The starting design was a nanobody of 118 residues directed at a DUF3791 domain-containing protein from an unclassified Adlercreutzia, and the target sequence may represent just one domain. The structures here were all modelled, so every effect on binding is a prediction, with no measurement behind it.

Target sequence: MAKDSEKMVDYMVMIVNEYADFSGISQKEAFSRLLSCGGIDALEESYEIEHTLPVSSTLDALNALYARSRAGLA

Starting nanobody: QVQLQESGGGLVQAGGSLRLSCAASAALSSFYYIGWYRQAPGKERAAAAAAGNNNIPYAADSVKGRFTISRDNAKNTVYLQMNSLKPEDTAVYYCAARLVSDPSPKYWGQGTQVTVSS

Modelled complex:
């Protein structure tokens, strides 16, 4: 059934919204940043583990991933 | 740069128990998460259990209720208590750690063989 996929999508949407609030930016901009740094793909691939972690920890990890991508060092 | 060293694997009869250990060369709090992956013959490596900081640990459905992951932050060591072992738990078990800035686990141990005989 698609129930687990629905839960994963709901989780990913929640994380993007939280990242937007955390970063002080629009939801559209948050999604763009996370997509560009591979954060969306990472959330999807690691969903089973990531959804058990504190949201604040996930936001810190996503922000670190974006910062690394923005610096051009990755 | 981070070194992970597993121990505790071996041969055990079905229904038995094993405890795996993973000693890390860095503080566990520096990881986004650390845990155990396993690879059975002919299968892809998959997460069995994992833990971050201050969370309820993850366990795959196939091991839930039988495997328990725990941390000893003072020793930089993660444990996997494996109870009620089944032949299908036979695999190489790898300790793996993901840094905050990485999109997936970057550091891996050499693996420890667990063999469960019927």
């Amino acid at each position: 059934m698609a129930k687990d996929s629905e839960k994963m999508v709901d989780y990913m949407v929640m994380i993007v919204n939280e990242y937007a609030d955390f970063s002080g930016i629009s939801q559209k901009e948050a999604f763009s940043r996370l997509l560009s740094c591979g954060g969306i793909d990472a959330l999807e691939e690691s969903y089973e583990i990531e959804h058990t972690l504190p949201v604040s920890s996930t936001l810190d990890a996503l922000n670190a991933l974006y910062a690394r991508s923005r610096a051009g060092l990755a | 740069q981070v070194q992970l060293q597993e121990s505790g694997g071996g041969l055990v009869q079905a229904g038995g128990s094993l405890r795996l250990s993973c000693a890390a060369s860095a503080a566990l709090s520096s990881f986004y998460y650390i845990g155990w992956y396993r690879q059975a013959p002919g299968k892809e490596r998959a997460a069995a259990a994992a833990a971050g900081n201050n969370n309820i640990p993850y366990a795959a459905d196939s091991v839930k209720g039988r495997f328990t992951i725990s941390r000893d932050n003072a020793k930089n060591t993660v444990y996997l208590q494996m109870n009620s072992l089944k032949p299908e738990d036979t695999a190489v078990y790898y300790c793996a750690a993901r840094l905050v800035s990485d999109p997936s686990p970057k550091y891996w141990g050499q693996g420890t063989q667990v063999t469960v005989s019927s």

Residues are numbered sequentially along each chain, without an antibody numbering scheme. Mutations always refer to the binder, and target residues are identified as such.

The nanobody sat on a mostly helical surface and used all three CDR loops. In CDR1, Y32 hydrogen-bonded to target E50 and T58 and lay against L53, S57 and A61, while Y33 hydrogen-bonded to target S46 and covered I49. In CDR2, A50 and Y58 also met target I49, and N55 reached target T52 and P54. CDR3 supplied salt bridges from R98 to target E50 and from D102 to target R68.

Each mutant was made from, and compared with, the best design so far, called the template.

## Mutant 1: Y33R+N53G

Y33R+N53G was a far poorer predicted binder than the starting design. No reliable binding arrangement emerged, so its new contacts were unknown. Y33 had offered a ring to target I49 and a hydrogen bond to target S46, whereas N53 in CDR2 had only grazed target P54. Replacing a flat ring with a flexible, charged chain beside an isoleucine was the likelier cost, although the mutations were not separated.

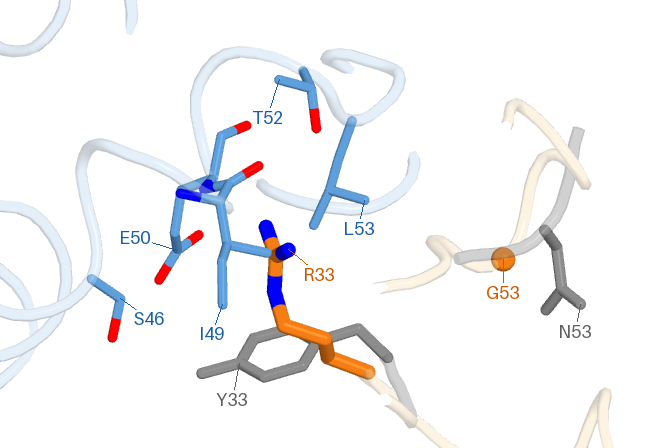
Y33R+N53G laid onto the template's pose near target S46, I49 and L53, with old side chains gray, new ones orange and target residues blue. These views use one predicted model apiece and draw its polar contacts as dashes; the discussion ignores those that don't recur across predictions.

## Mutant 2: N55D+I56A

With N55D+I56A in CDR2, the modelled interface deteriorated sharply, and the nanobody could not be placed with confidence. N55 had hydrogen-bonded to the backbone of target T52 and rested against P54, while I56 had only brushed that threonine. Aspartate resembles asparagine in shape but cannot donate a side-chain hydrogen bond, which may have mattered on this acidic target.

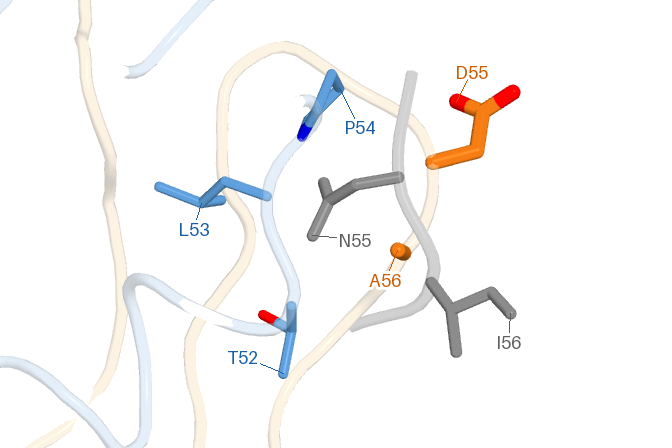
N55D+I56A laid onto the template's pose beside target T52, L53 and P54.

## Mutant 3: Y32I+S101R

Y32I+S101R was predicted to impair binding severely. The model offered no trustworthy pose. Isoleucine could not reproduce the hydrogen bonds from Y32 to target E50 and T58. In CDR3, S101 had lain against target A64 with its backbone bonded to R68, so an arginine there risked crowding and charge repulsion. Either change could have been responsible.

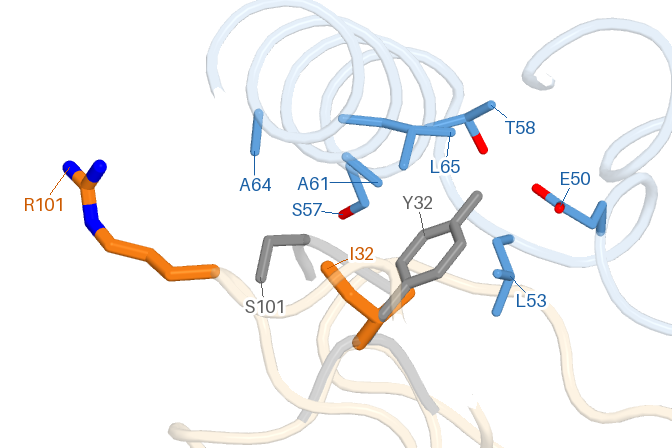
Y32I+S101R laid onto the template's pose near target E50, T58, A61 and A64.

## Mutant 4: Y32I+V100D

The modelled interface improved with Y32I+V100D, which became the template. Locally, both mutations gave up contact. I32 retained only target L53, and D100 in CDR3 skimmed target S57, D60 and A61, where valine had sat against A61.

The nanobody, however, settled into a different position. Y33 gained target L53, framework Y37 reached target I49, and framework R45 formed a salt bridge with target E45. N55 left target P54, and Y58 left target T52. The gain probably came from this repositioning. It also showed that Y32I could be tolerated, casting suspicion on S101R in mutant 3.

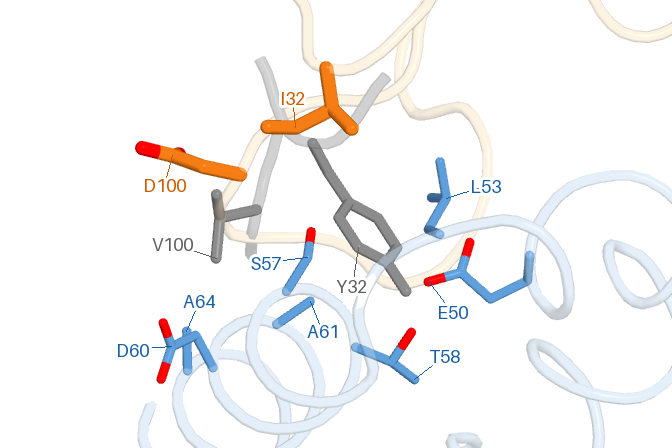
Y32I+V100D with target E50, L53, S57, D60 and A61.

## Mutant 5: Y58R+D100W

Y58R+D100W made a much poorer predicted binder than the new template, and no dependable complex was obtained. Y58 had covered target E48 and I49, while D100 had been at the fringe near target D60. Arginine might seem a good partner for the glutamate, but it sacrificed the ring against the isoleucine. The bulk of tryptophan may have added to the problem.

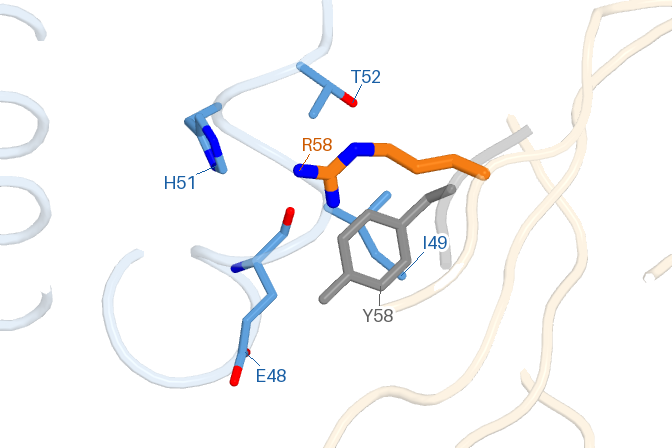
Y58R laid onto the template's pose beside target E48, I49 and T52.

## Mutant 6: S101G+S104R

S101G+S104R was predicted to improve binding, and both CDR3 mutations were carried forward in the template. G101 kept the backbone hydrogen bond to target R68, which needs no side chain. S104 had touched target A42; R104 kept that contact, extended along target E45 and formed a salt bridge with it, replacing the one from framework R45.

Y58 also regained target T52, and R98 bonded to the backbone of target S57. P103 gained target E50 while losing S46 and L65. An arginine that combined packing with charge pairing was a plausible source of the gain, though glycine may have helped the loop adjust.

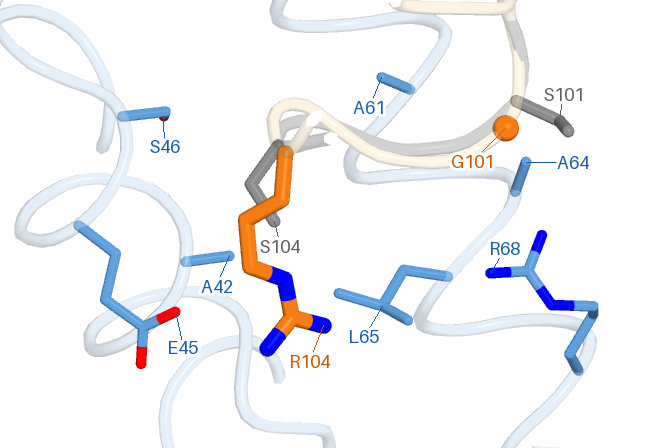
S101G+S104R with target A42, E45, A64 and R68.

## Mutant 7: N54R+Y58Q

The modelled interface deteriorated greatly with N54R+Y58Q. Neither new CDR2 residue held a consistent contact with the target. N54 had hardly reached target P54, but Y58 had spanned target E48, I49 and T52. Losing that broad aromatic surface to a smaller, polar side chain was the more obvious explanation.

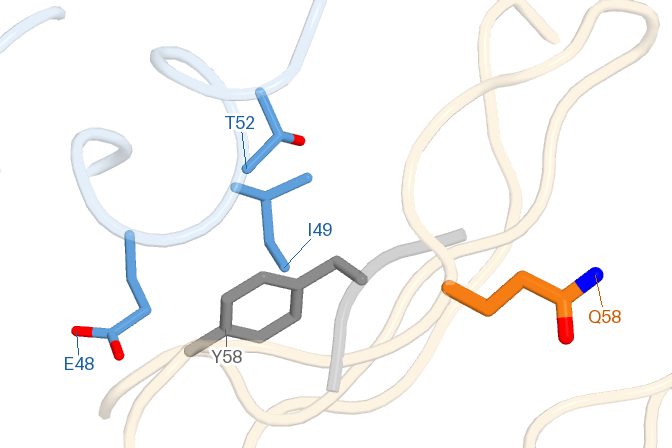
Y58Q with target E48, I49 and T52.

## Mutant 8: Y58N+R98S

Y58N+R98S was a far poorer predicted binder. Its placement was too uncertain to read. The mutations removed both the ring over target I49 and the arginine that paired with target E50 and bonded to the S57 backbone. Short polar residues probably could fill neither role.

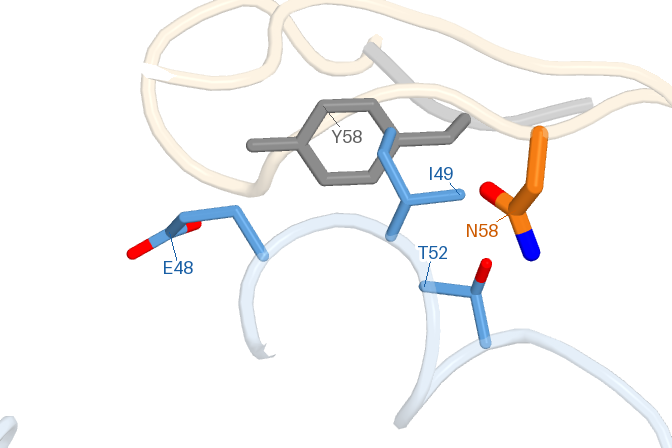
Y58N beside target E48, I49 and T52.

## Mutant 9: Y33V+R104H

Predicted binding was heavily impaired by Y33V+R104H. Many contacts nevertheless survived: V33 still met target I49 and L53, and H104 still met target A42 and E45. The salt bridge to E45 became a hydrogen bond, however. Framework A47 also lost its backbone bond and packing with target E48, and R98 let go of the target S57 backbone. Smaller side chains apparently reached the same partners while supporting the surrounding interface less well.

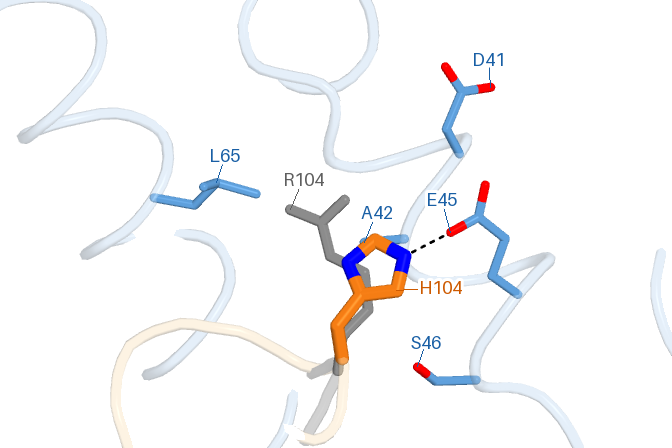
R104H with target A42, E45 and S46.

## Mutant 10: D100E+R104F

With D100E+R104F, the modelled interface deteriorated substantially. E100 made no lasting contact where D100 had skimmed the target. The nanobody moved, and F104 traded the salt bridge to target E45 for a largely nonpolar site including target A42, L43, A61 and L62. Y33 gained target E50 and Y37 gained target E45, but the backbone bonds from A47 to target E48 and G101 to target R68 disappeared. The new packing seemingly did not repay those losses.

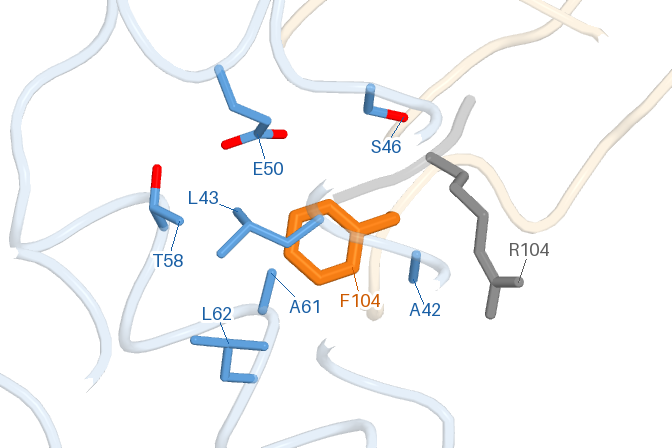
R104F among target A42, L43, A61 and L62.

## Mutant 11: Y33G+N54F

Y33G+N54F was predicted to impair binding drastically, and it yielded no credible pose. Glycine removed the entire side chain that had covered target I49 and L53. A phenylalanine at position 54, previously in only marginal contact with target P54, apparently offered no substitute.

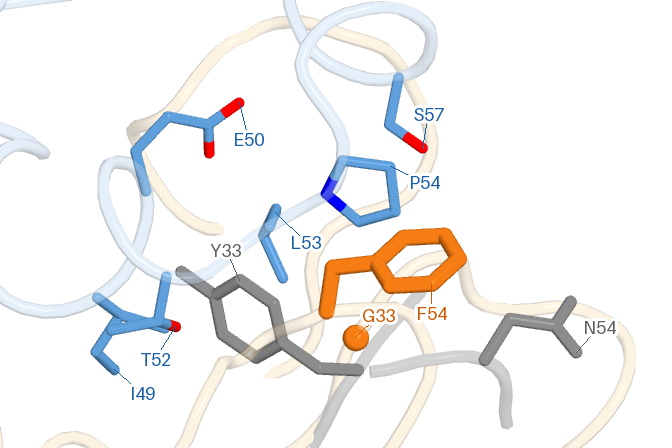
Y33G+N54F laid onto the template's pose near target I49, L53 and P54.

## Mutant 12: Y33R+D102N

Y33R+D102N was a much poorer predicted binder. In a displaced pose, R33 left target I49, kept L53, and gained a salt bridge to target E50 and hydrogen bonds to S57. The neutral N102 lost the salt bridge to target R68 and only brushed target A42 and L65. L99 and P103 found new contacts, but Y37 came off target I49 and A47 off target E48. Attractive new bonds thus seemed insufficient when the established ones were disrupted.

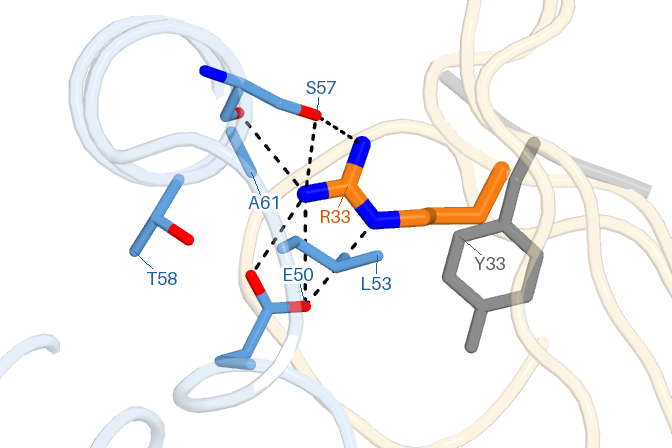
Y33R near target E50, L53 and S57, with the old binder laid onto the new pose.

## Mutant 13: I32A+A50L

The modelled interface deteriorated severely with I32A+A50L, leaving the binding position unresolved. By this stage I32 made only faint contact with target L53, whereas A50 sat directly against target I49. Leucine suited that partner chemically but may have been too large for the space an alanine had filled.

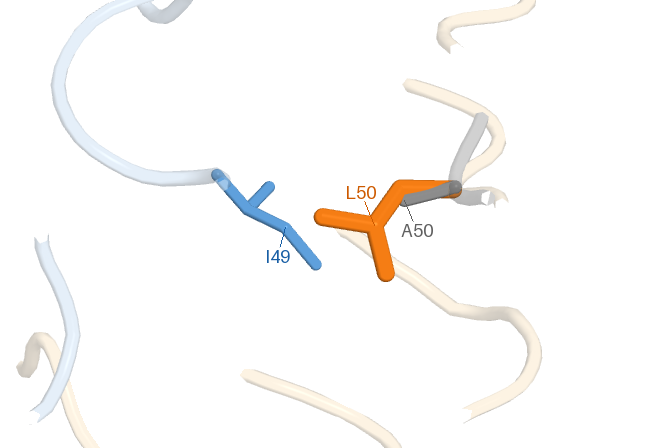
A50L laid onto the template's pose next to target I49.

## Mutant 14: Y58L+R98Y

Y58L+R98Y was predicted to impair binding greatly, and it too lacked a reliable pose. Leucine kept a hydrophobic side chain for target I49 but lacked the breadth of tyrosine. Y98 could not form the salt bridge to target E50. As in mutant 8, the two losses could not be told apart.

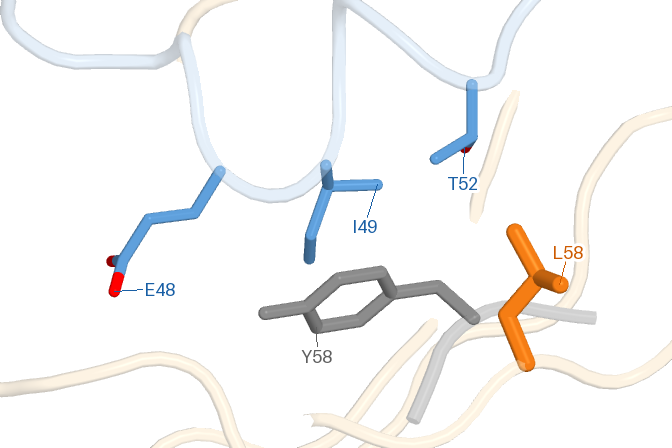
Y58L laid onto the template's pose beside target E48, I49 and T52.

## Mutant 15: P103F+R104E

P103F+R104E proved a far poorer predicted binder. F103 retained the proline's contacts with target A42, E50, A61 and L62, and added L43 and S46. E104, now carrying the same charge as target E45, made no stable contact. D100 came close to target D60, another like-charge pairing, and A47 lost target E48. The charge reversal probably outweighed any benefit from the ring, although losing proline's rigidity may also have hurt.

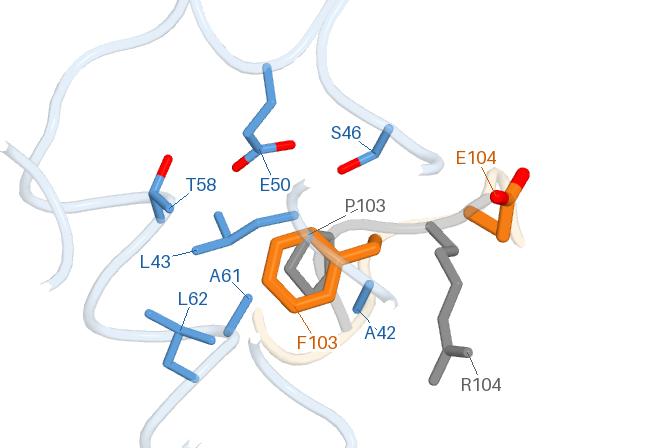
P103F+R104E with target A42, L43, E50, A61 and L62.

## Mutant 16: I56H+D100Y

I56H+D100Y left predicted binding essentially unchanged, and the template was kept. H56 lost the faint contact with target T52, while Y100 settled against target D60, which aspartate had only skimmed. Both positions appeared peripheral, though opposing effects could have cancelled. A large ring was evidently acceptable at position 100, which made Y58R the stronger suspect in mutant 5.

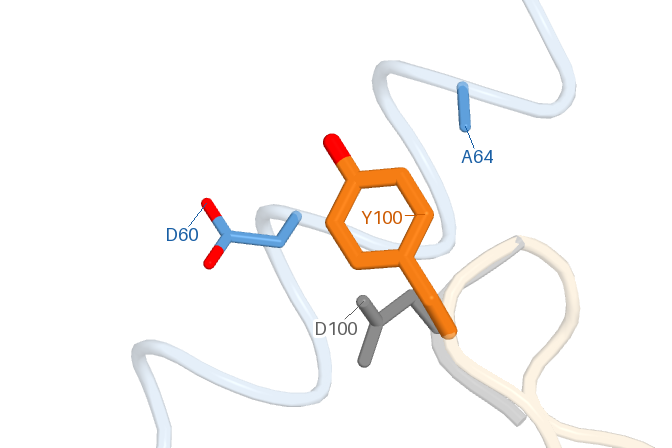
D100Y with target D60 and A64.

## Mutant 17: I56L+D102Q

With I56L+D102Q, the modelled interface deteriorated. L56 lost touch with target T52, and Q102 merely grazed target A61 and R68 in place of the salt bridge. Nearby contacts rearranged, with Y58 leaving target T52 and P103 exchanging target E50 for a backbone bond to S46. Since mutant 16 had tolerated losing the contact at position 56, the missing negative charge was the likelier cause.

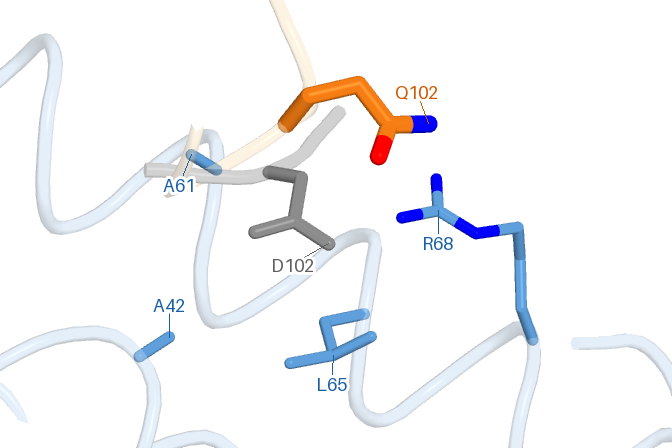
D102Q with target A61, L65 and R68.

## Mutant 18: Y58R+G101R

Y58R+G101R was a poorer predicted binder. R58 hydrogen-bonded to target T52 but abandoned E48 and I49. R101 kept the backbone bond and added packing against target A64 and R68, at the price of bringing positive charges together. Binder R45 regained target E45 and binder A60 met target E48, but A47 lost E48 and binder D61 approached the like-charged target D4. The lost aromatic cover and the repulsions could both have contributed.

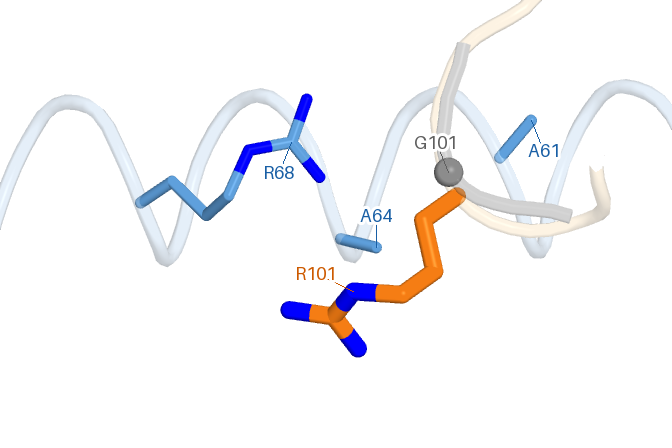
G101R with target A61, A64 and R68.

## Mutant 19: G101E+R104V

G101E+R104V was predicted to impair binding. E101 kept the backbone bond to target R68 but formed no salt bridge with it, despite the complementary charge. V104 still touched target A42 and E45 but could not pair with the glutamate. That lost salt bridge was the simplest explanation.

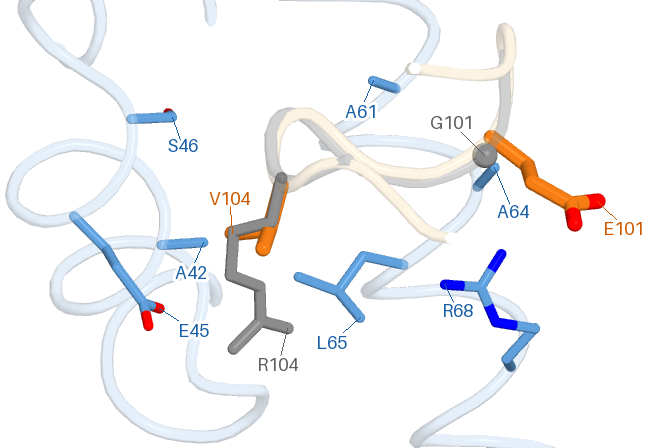
G101E+R104V with target A42, E45 and R68.

## The best design and the target's preferences

The best predicted binder was mutant 6, which carried Y32I+V100D+S101G+S104R relative to the start and had a confidently modelled interface.

Final nanobody: QVQLQESGGGLVQAGGSLRLSCAASAALSSFIYIGWYRQAPGKERAAAAAAGNNNIPYAADSVKGRFTISRDNAKNTVYLQMNSLKPEDTAVYYCAARLDGDPRPKYWGQGTQVTVSS

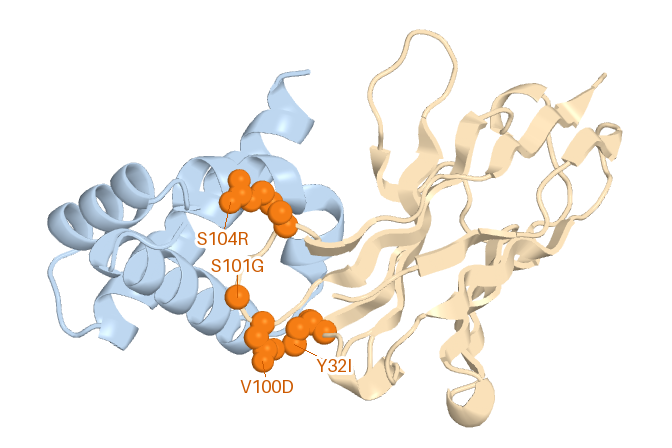
The final complex, with the target pale blue, the binder pale orange and the side chains that differ from the start as orange spheres.

Because mutations came in pairs, preferences at single positions remained inferences. The predictions favored a hydrophobic cluster around target I49, made by binder Y33, Y37, A47, A50 and Y58, with the A47 backbone bonded to target E48. Tyrosines at 33 and 58 and a small residue at 50 appeared to suit this patch, since every mutant that replaced one fared worse.

In CDR3, they favored complementary charges: R98 for target E50, R104 for target E45 and D102 for target R68. Among these, P103 lay against target A42, A61 and L62, and glycine sufficed at 101, where the backbone made the bond. Positions 56 and 100 seemed more permissive.

The predictions argued against removing the tyrosine rings, crowding target I49, neutralizing or reversing the CDR3 charges, and placing arginine beside target R68. They also discouraged adding local contacts at the expense of the hydrophobic cluster and salt bridges that appeared to hold the nanobody in place.